# Designing a minibinder for a Dietzia flavodoxin domain

A phenylalanine sits on a strand of the target, the only one in a site made of strands, helices and histidine-rich loops. The target is a flavodoxin domain-containing protein from Dietzia, possibly just one domain of it, and the binder has 64 residues.

Target sequence: MNALVVYESAWGNPRLVAEAISDGLSPHLTAEVVAAHEAPPLAELTVDLLVVGAPTHAFGLPRDGTREDAHARGGELIPSGVREWLDAAGPASLAVATFDTHVRHPDLPGHAGKKAAKKLRKLGCHP

Starting binder: QFFHPFLIISLDLVRRNPDGKVIPYRIRLYVPDDDDGGDDFRRVLSYIKSTLHRFVDDANDAAQ

Every structure and binding effect described here is predicted by computation, not measured. Each design makes one or two swaps in the incumbent, the best binder so far, and is compared with it. The starting binder, our first incumbent, has no reliable position on the target.

## The binder's helix and N-terminal region

Q: What does H53T do in the binder's helix, where His53 has no partner that can be assigned?

A: The modelled interaction stays about the same, and the incumbent remains. The smaller threonine leaves the binder's position just as uncertain.

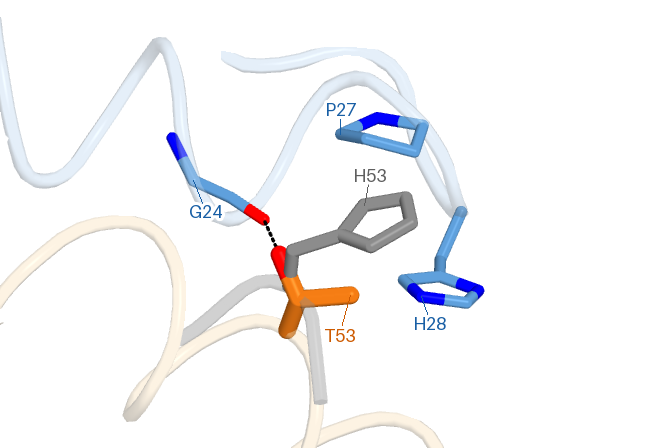
H53T near target Gly24, Pro27 and His28, with the old side chain gray, the new one orange and target residues blue. Throughout, dashed lines are the polar contacts of just the one model drawn; the text goes by what most predictions agree on, which may be fewer bonds.

Q: Binder Phe6 and Leu7, in the first strand, also lack dependable contacts. What follows from F6L with L7Y?

A: By the model, binding is about as likely as before, so neither swap is kept. Moving the aromatic ring one place along the strand yields no settled complex.

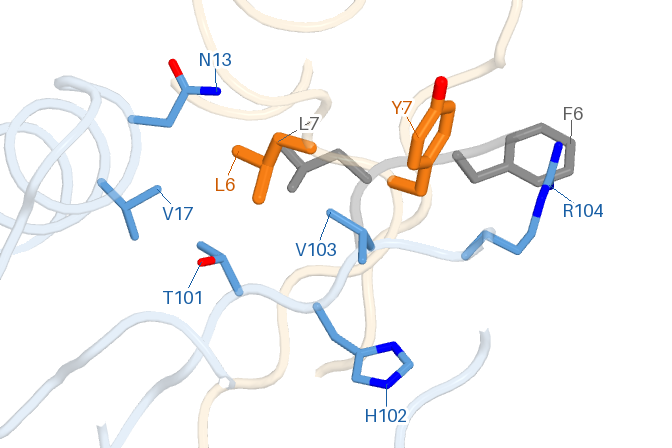
F6L and L7Y with target Asn13, Val17, Thr101, His102, Val103 and Arg104.

Q: How about F3T, in the binder's opening loop, where Phe3 has no established partner?

A: No appreciable change in stability is predicted, and the swap is dropped. With a small polar side chain replacing the ring, placement is still unresolved.

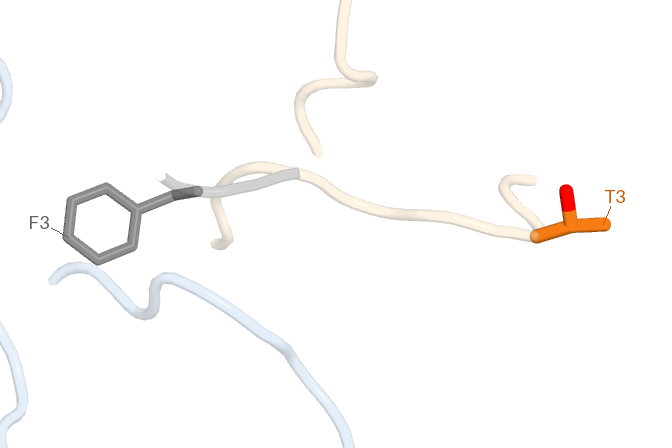
F3T, with the old binder laid onto the new pose and no target residue near enough to draw.

Q: Phe41 in the binder's helix has no defined contacts either. What happens with F41V?

A: The modelled interaction gets weaker, so Phe41 stays. Valine offers less nonpolar surface, but neither design docks reliably, and contacts cannot explain the loss.

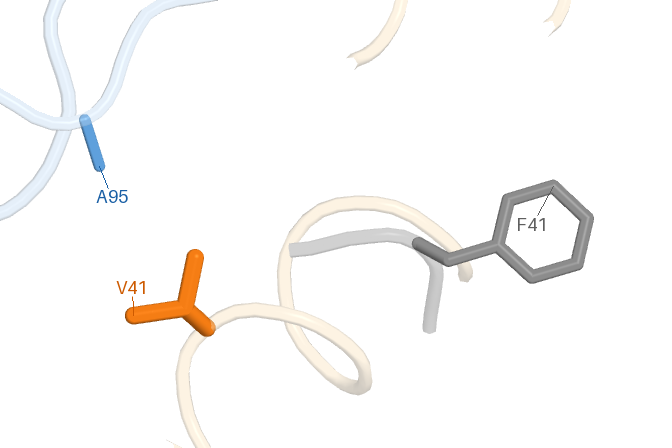
F41V and target Ala95, with the old binder laid onto the new pose.

## The strand and the helix beside it

Q: What comes of L11I, which changes only the branching of a residue in the binder's first strand that has no assigned partner?

A: It is predicted to stabilize the complex, and this design becomes the incumbent. The binder now has a definite position, with Ile11 against the target's Ile21 and Phe99. Isoleucine branches close to the backbone and favors strands, which may help this segment line up with the target's strand.

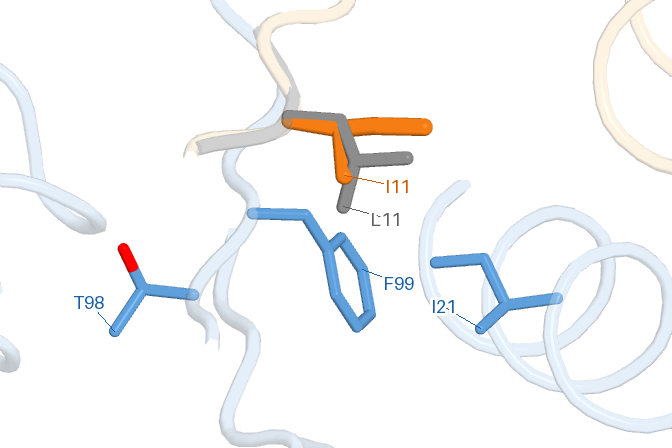
L11I with target Ile21, Thr98 and Phe99.

Q: Binder Ile8 rests on the target's His102 and shares a backbone hydrogen bond with it, while binder Asp12 pairs its backbone with the target's Thr98. What do I8Y and D12E do together?

A: This design is less likely to bind, by the model, and is set aside. It no longer docks reliably. Side chains can affect backbone pairing through their shape, so the tyrosine ring or the longer glutamate may disturb the strand, though the two cannot be separated.

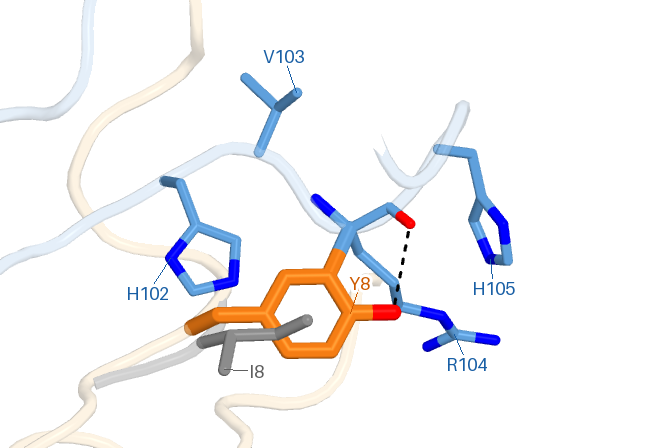
I8Y with target His102, Val103, Arg104 and His105.

Q: In the binder's helix, Val56 touches the target's Leu25, His28 and Leu29. What is the effect of V56A?

A: The modelled interaction gets stronger, giving a new incumbent. Ala56 keeps Leu25 and His28 but gives up Leu29, and binder Asp57 and Asn60 lose their hydrogen bonds to the target's His28. Those losses do not explain a gain. Alanine suits helices better than valine and may let this one sit more comfortably.

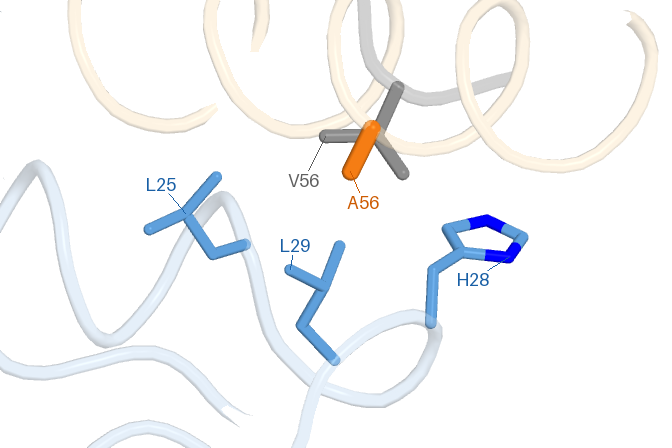
V56A with target Leu25, His28 and Leu29.

Q: Binder Ile8 now touches the target's Arg104 and pairs with its His102, while binder Leu45 covers Leu16, Val17 and Ala20 on the target's helix. What results from I8S with L45A?

A: Predicted stability is roughly unchanged, and the incumbent holds. Neither small replacement keeps a lasting contact, and the binder docks differently. Because the arrangement has changed, the tie does not show that Ile8 and Leu45 are dispensable in the incumbent.

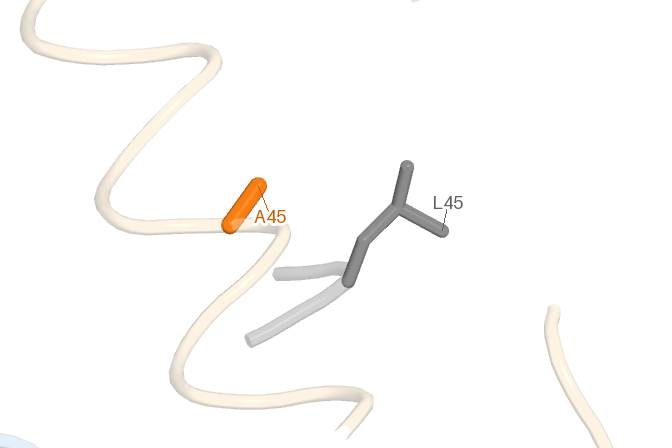
L45A, with the old binder laid onto the new pose and no target residue within drawing range.

Q: Ile9 in the binder's strand lies against the target's Val17. How does I9Y fare?

A: The modelled interaction gets far weaker, and Ile9 is retained. The binder loses its defined position. A long ring with a polar tip probably cannot fit where a compact aliphatic side chain meets the target's helix.

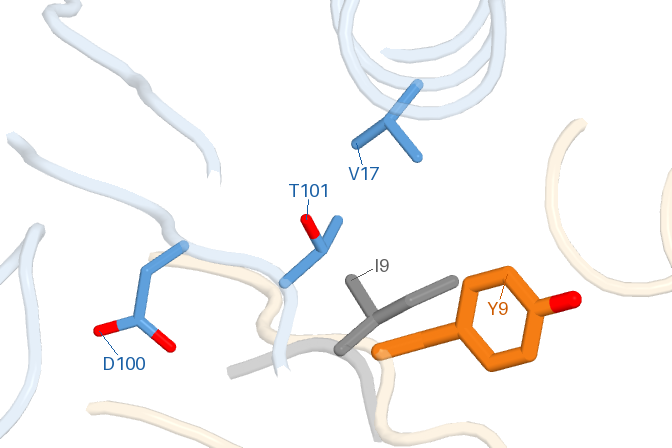
I9Y, laid onto the earlier design's pose, with target Val17, Asp100 and Thr101.

## The edges of the interface

Q: Binder Phe6 leans on the target's Arg104 and forms a backbone hydrogen bond with it. What does F6L do by itself?

A: The model finds binding about equally likely, so Phe6 stays. Leu6 only grazes the target's His102, Val103 and Arg104, without that hydrogen bond. This end of the strand seems to contribute little.

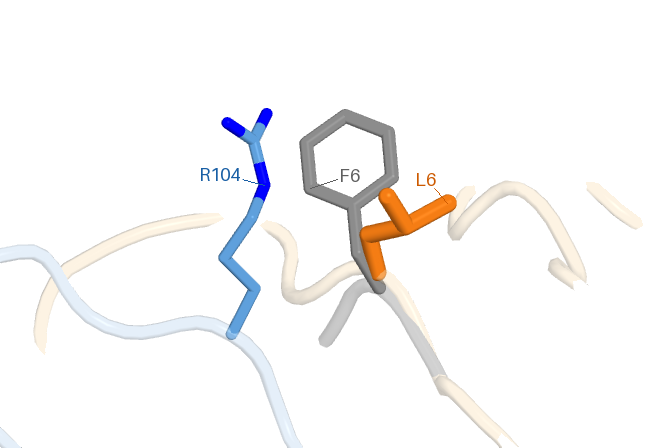
F6L beside target Arg104.

Q: Toward the end of the binder's helix, Asp57 touches the target's His28 and Ala63 has no regular partner. What about D57R with A63W?

A: The pair is predicted to stabilize the complex, and both swaps enter the incumbent. Arg57 still lies against His28, while Trp63 finds no consistent contact. Arginine favors helices more than aspartate and may suit the histidine ring, but the contacts show no clear cause and neither swap can take the credit.

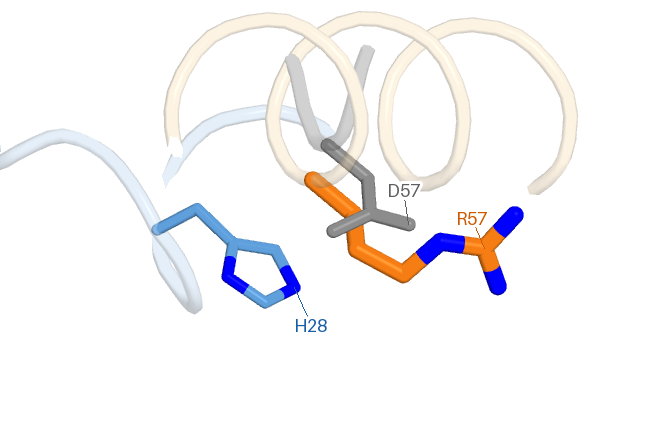
D57R beside target His28.

Q: Binder Pro5, in the loop before the strand, touches the target's Val103, and binder Leu13 brushes the target's Ala97. What happens with P5Y and L13F?

A: Together they are predicted to destabilize the complex, and both are discarded. Tyr5 keeps the Val103 contact and Phe13 meets Ala97 more fully, but binder Arg28 comes close to the target's Lys114. Repulsion between those positive charges, or the loss of proline's rigidity, could outweigh the added contact.

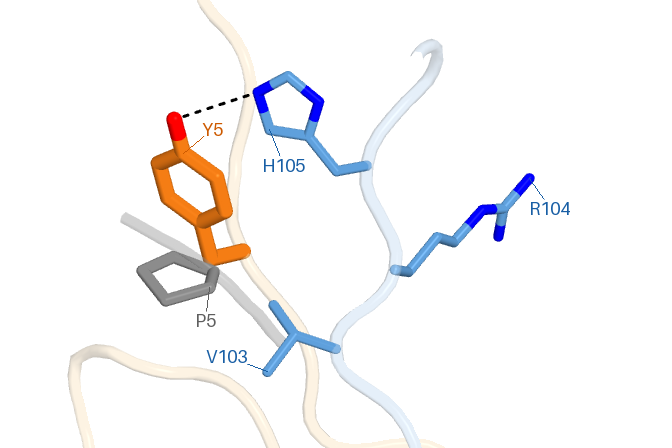
P5Y with target Val103, Arg104 and His105.

## The helix face and its surroundings

Q: Binder Leu7 touches the target's Asn13 and Thr101, and binder Leu52 sits against Ile21, Gly24 and Leu25 of the target's helix. What do L7Y and L52K bring?

A: By the model, this design is far less likely to bind, and the incumbent stands. No reliable docking remains. Placing a charged lysine on a nonpolar patch is a plausible cause, although the tyrosine may contribute too.

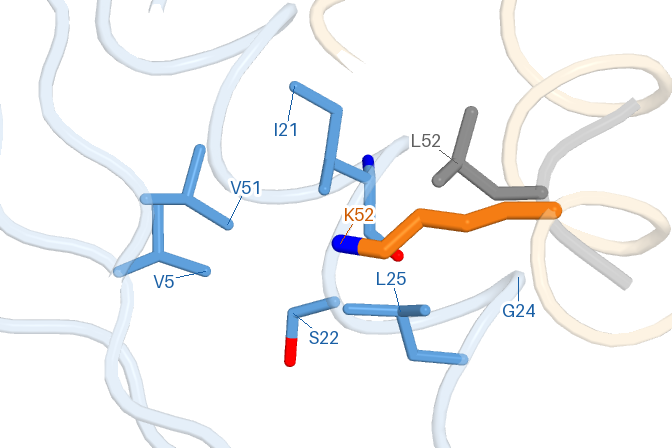
L52K, laid onto the earlier design's pose, with target Val5, Ile21, Ser22, Gly24, Leu25 and Val51.

Q: Neither Pro18, in a binder loop, nor Val44, in the binder's helix, touches the target consistently. What follows from P18K with V44A?

A: The modelled interaction gets stronger, and both swaps are carried forward. The new residues also stay off the target. Elsewhere, binder Phe55 gains the target's Leu49, while binder Val14 and His53 lose the target's Pro127 and Gly24, respectively. The benefit is presumably indirect, perhaps from a steadier helix or a more adaptable loop.

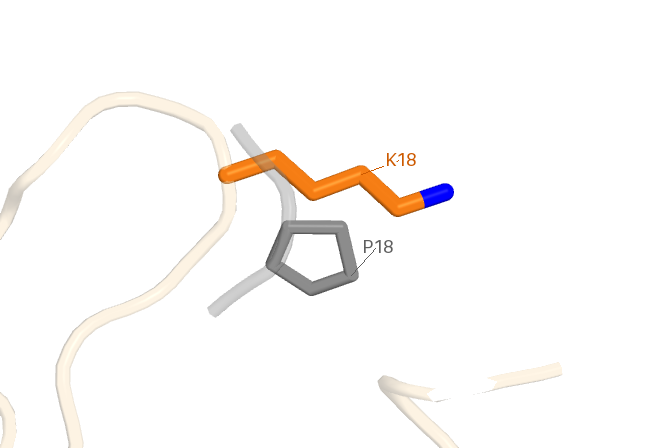
P18K, with no target residue close enough to be shown.

Q: Binder Leu45 covers the target's Leu16, Val17 and Ala20, and binder Leu52 covers its Ile21, Gly24 and Leu25. How do L45K and L52F fare?

A: Destabilization is predicted, so both leucines remain. Phe52 keeps the same partners, but Lys45 holds only Ala20. Binder Ile11, Leu13 and Phe41 lose the target's Ile21, Ala97 and Asn13, respectively, and binder Arg26 nears the like-charged target Lys114. Binder Val14 and Trp63 gain the target's Pro127 and Asp48, apparently too little to compensate. The ring may wedge the surfaces apart, or the lysine may cover the nonpolar patch poorly.

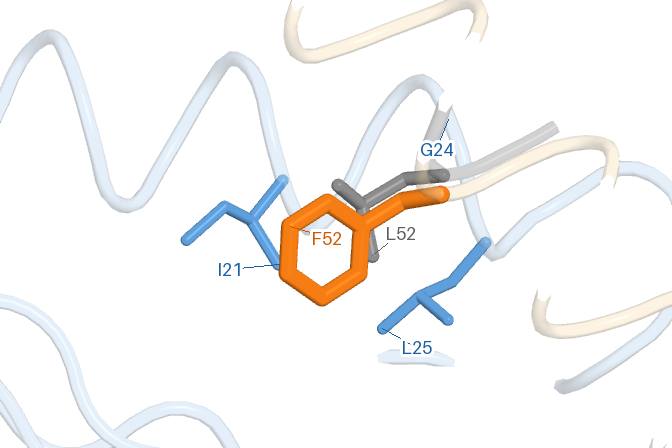
L52F with target Ile21, Gly24 and Leu25.

Q: Binder Leu52 still meets the target's Ile21, Gly24 and Leu25, and binder Trp63 now touches the target's Met1. What is the result of L52V with W63S?

A: Binding becomes more likely, by the model, and this design takes over as incumbent. Val52 keeps leucine's partners, while Ser63 only skims Met1. Binder His53 leaves the target's Pro27 to rest on its Gly24 and hydrogen-bond to that backbone, and binder Ile8 gains side-chain contact with the target's His102. The shorter valine may let the helices approach more closely, though its effect is not isolated.

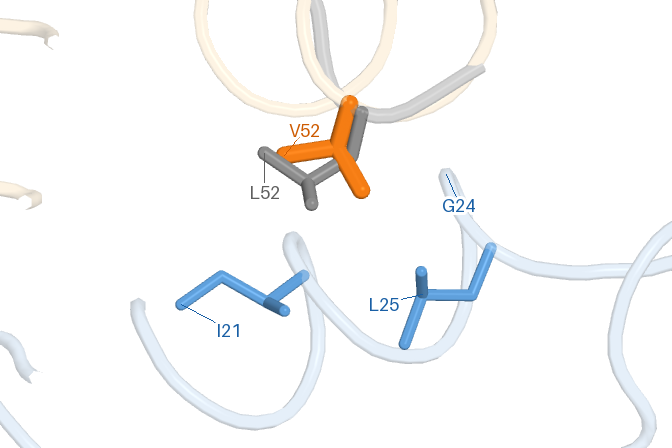
L52V with target Ile21, Gly24 and Leu25.

## The pairing strand and the histidine loops

Q: Binder Asp12 pairs its backbone with the target's Thr98, and Tyr30, in the binder's third strand, rests on the target's Pro106. What do D12S and Y30H change?

A: The modelled interaction is about as strong as before, and the incumbent is kept. Ser12 preserves the backbone bond, which needs no particular side-chain group. His30 loses Pro106 while binder Phe3 picks up the target's His105, possibly an even trade.

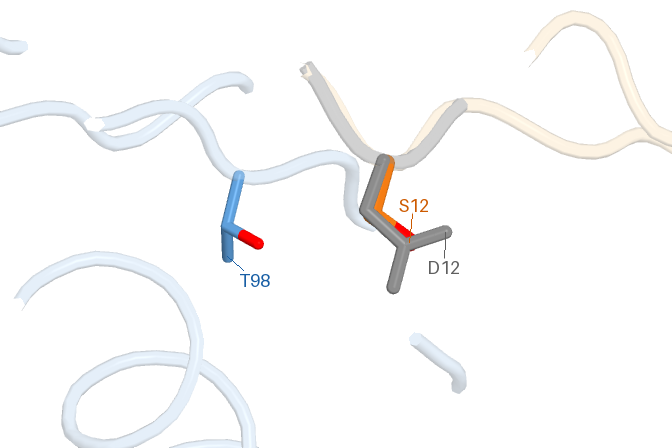
D12S beside target Thr98.

Q: Binder Ile11 touches the target's Ile21 and Phe99, and binder Asn60 touches the target's His28. What comes of I11L with N60D?

A: Predicted stability hardly moves, and neither swap is adopted. Leu11 keeps Phe99 but loses Ile21, binder Ile48 loses the target's Ala20, and Asp60 adds a hydrogen bond to His28. That bond may offset the lost packing, or isoleucine may matter less now that other positions have changed.

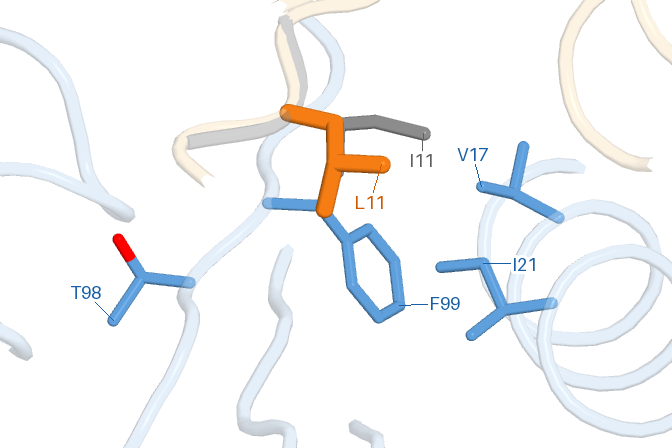
I11L with target Val17, Ile21, Thr98 and Phe99.

## What the target asks of a binder

The best design overall is the incumbent produced by L52V with W63S. Relative to the start, it carries L11I, P18K, V44A, L52V, V56A, D57R and A63S. Its modelled interaction is far stronger, and its interface is predicted with confidence.

Final binder: QFFHPFLIISIDLVRRNKDGKVIPYRIRLYVPDDDDGGDDFRRALSYIKSTVHRFARDANDASQ

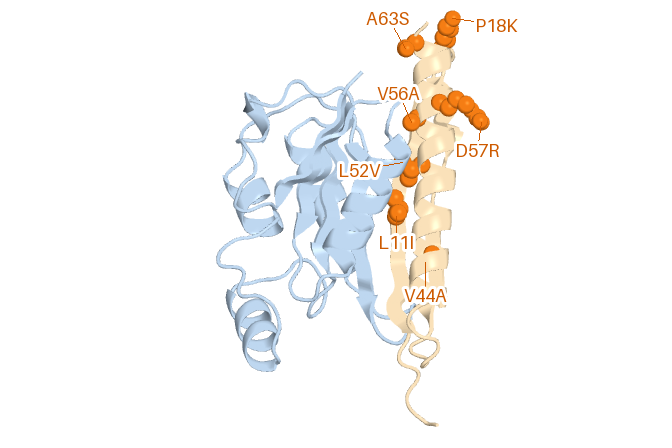
The final complex, with the target pale blue, the binder pale orange and side chains that differ from the start as orange spheres.

The predictions favor a binder that pairs a strand with the target's strand and lays a helix along its helix. The backbones of binder Phe6, Ile8, Ser10 and Asp12 bond to the target's Arg104, His102, Asp100 and Thr98, respectively. Between them, compact aliphatic side chains are preferred: Ile9 against the target's Val17, and Ile11 against its Ile21 and Phe99, although leucine at 11 is tolerated alongside Asp60.

On the binder's helix, the model favors nonpolar residues at 41, 45 and 48 over the target's Leu16 to Ile21, and small ones at 52 and 56 near its Gly24 and Leu25. Polar residues fit the rim, with binder His53 at the target's Gly24 and binder Arg57 and Asn60 at its His28.

The clearest thing to avoid is tyrosine at binder position 9. With less certainty, since they come from paired swaps, the predictions also discourage lysine at 45 or 52, rings at 8 or 52, and positive charge near the target's Lys114.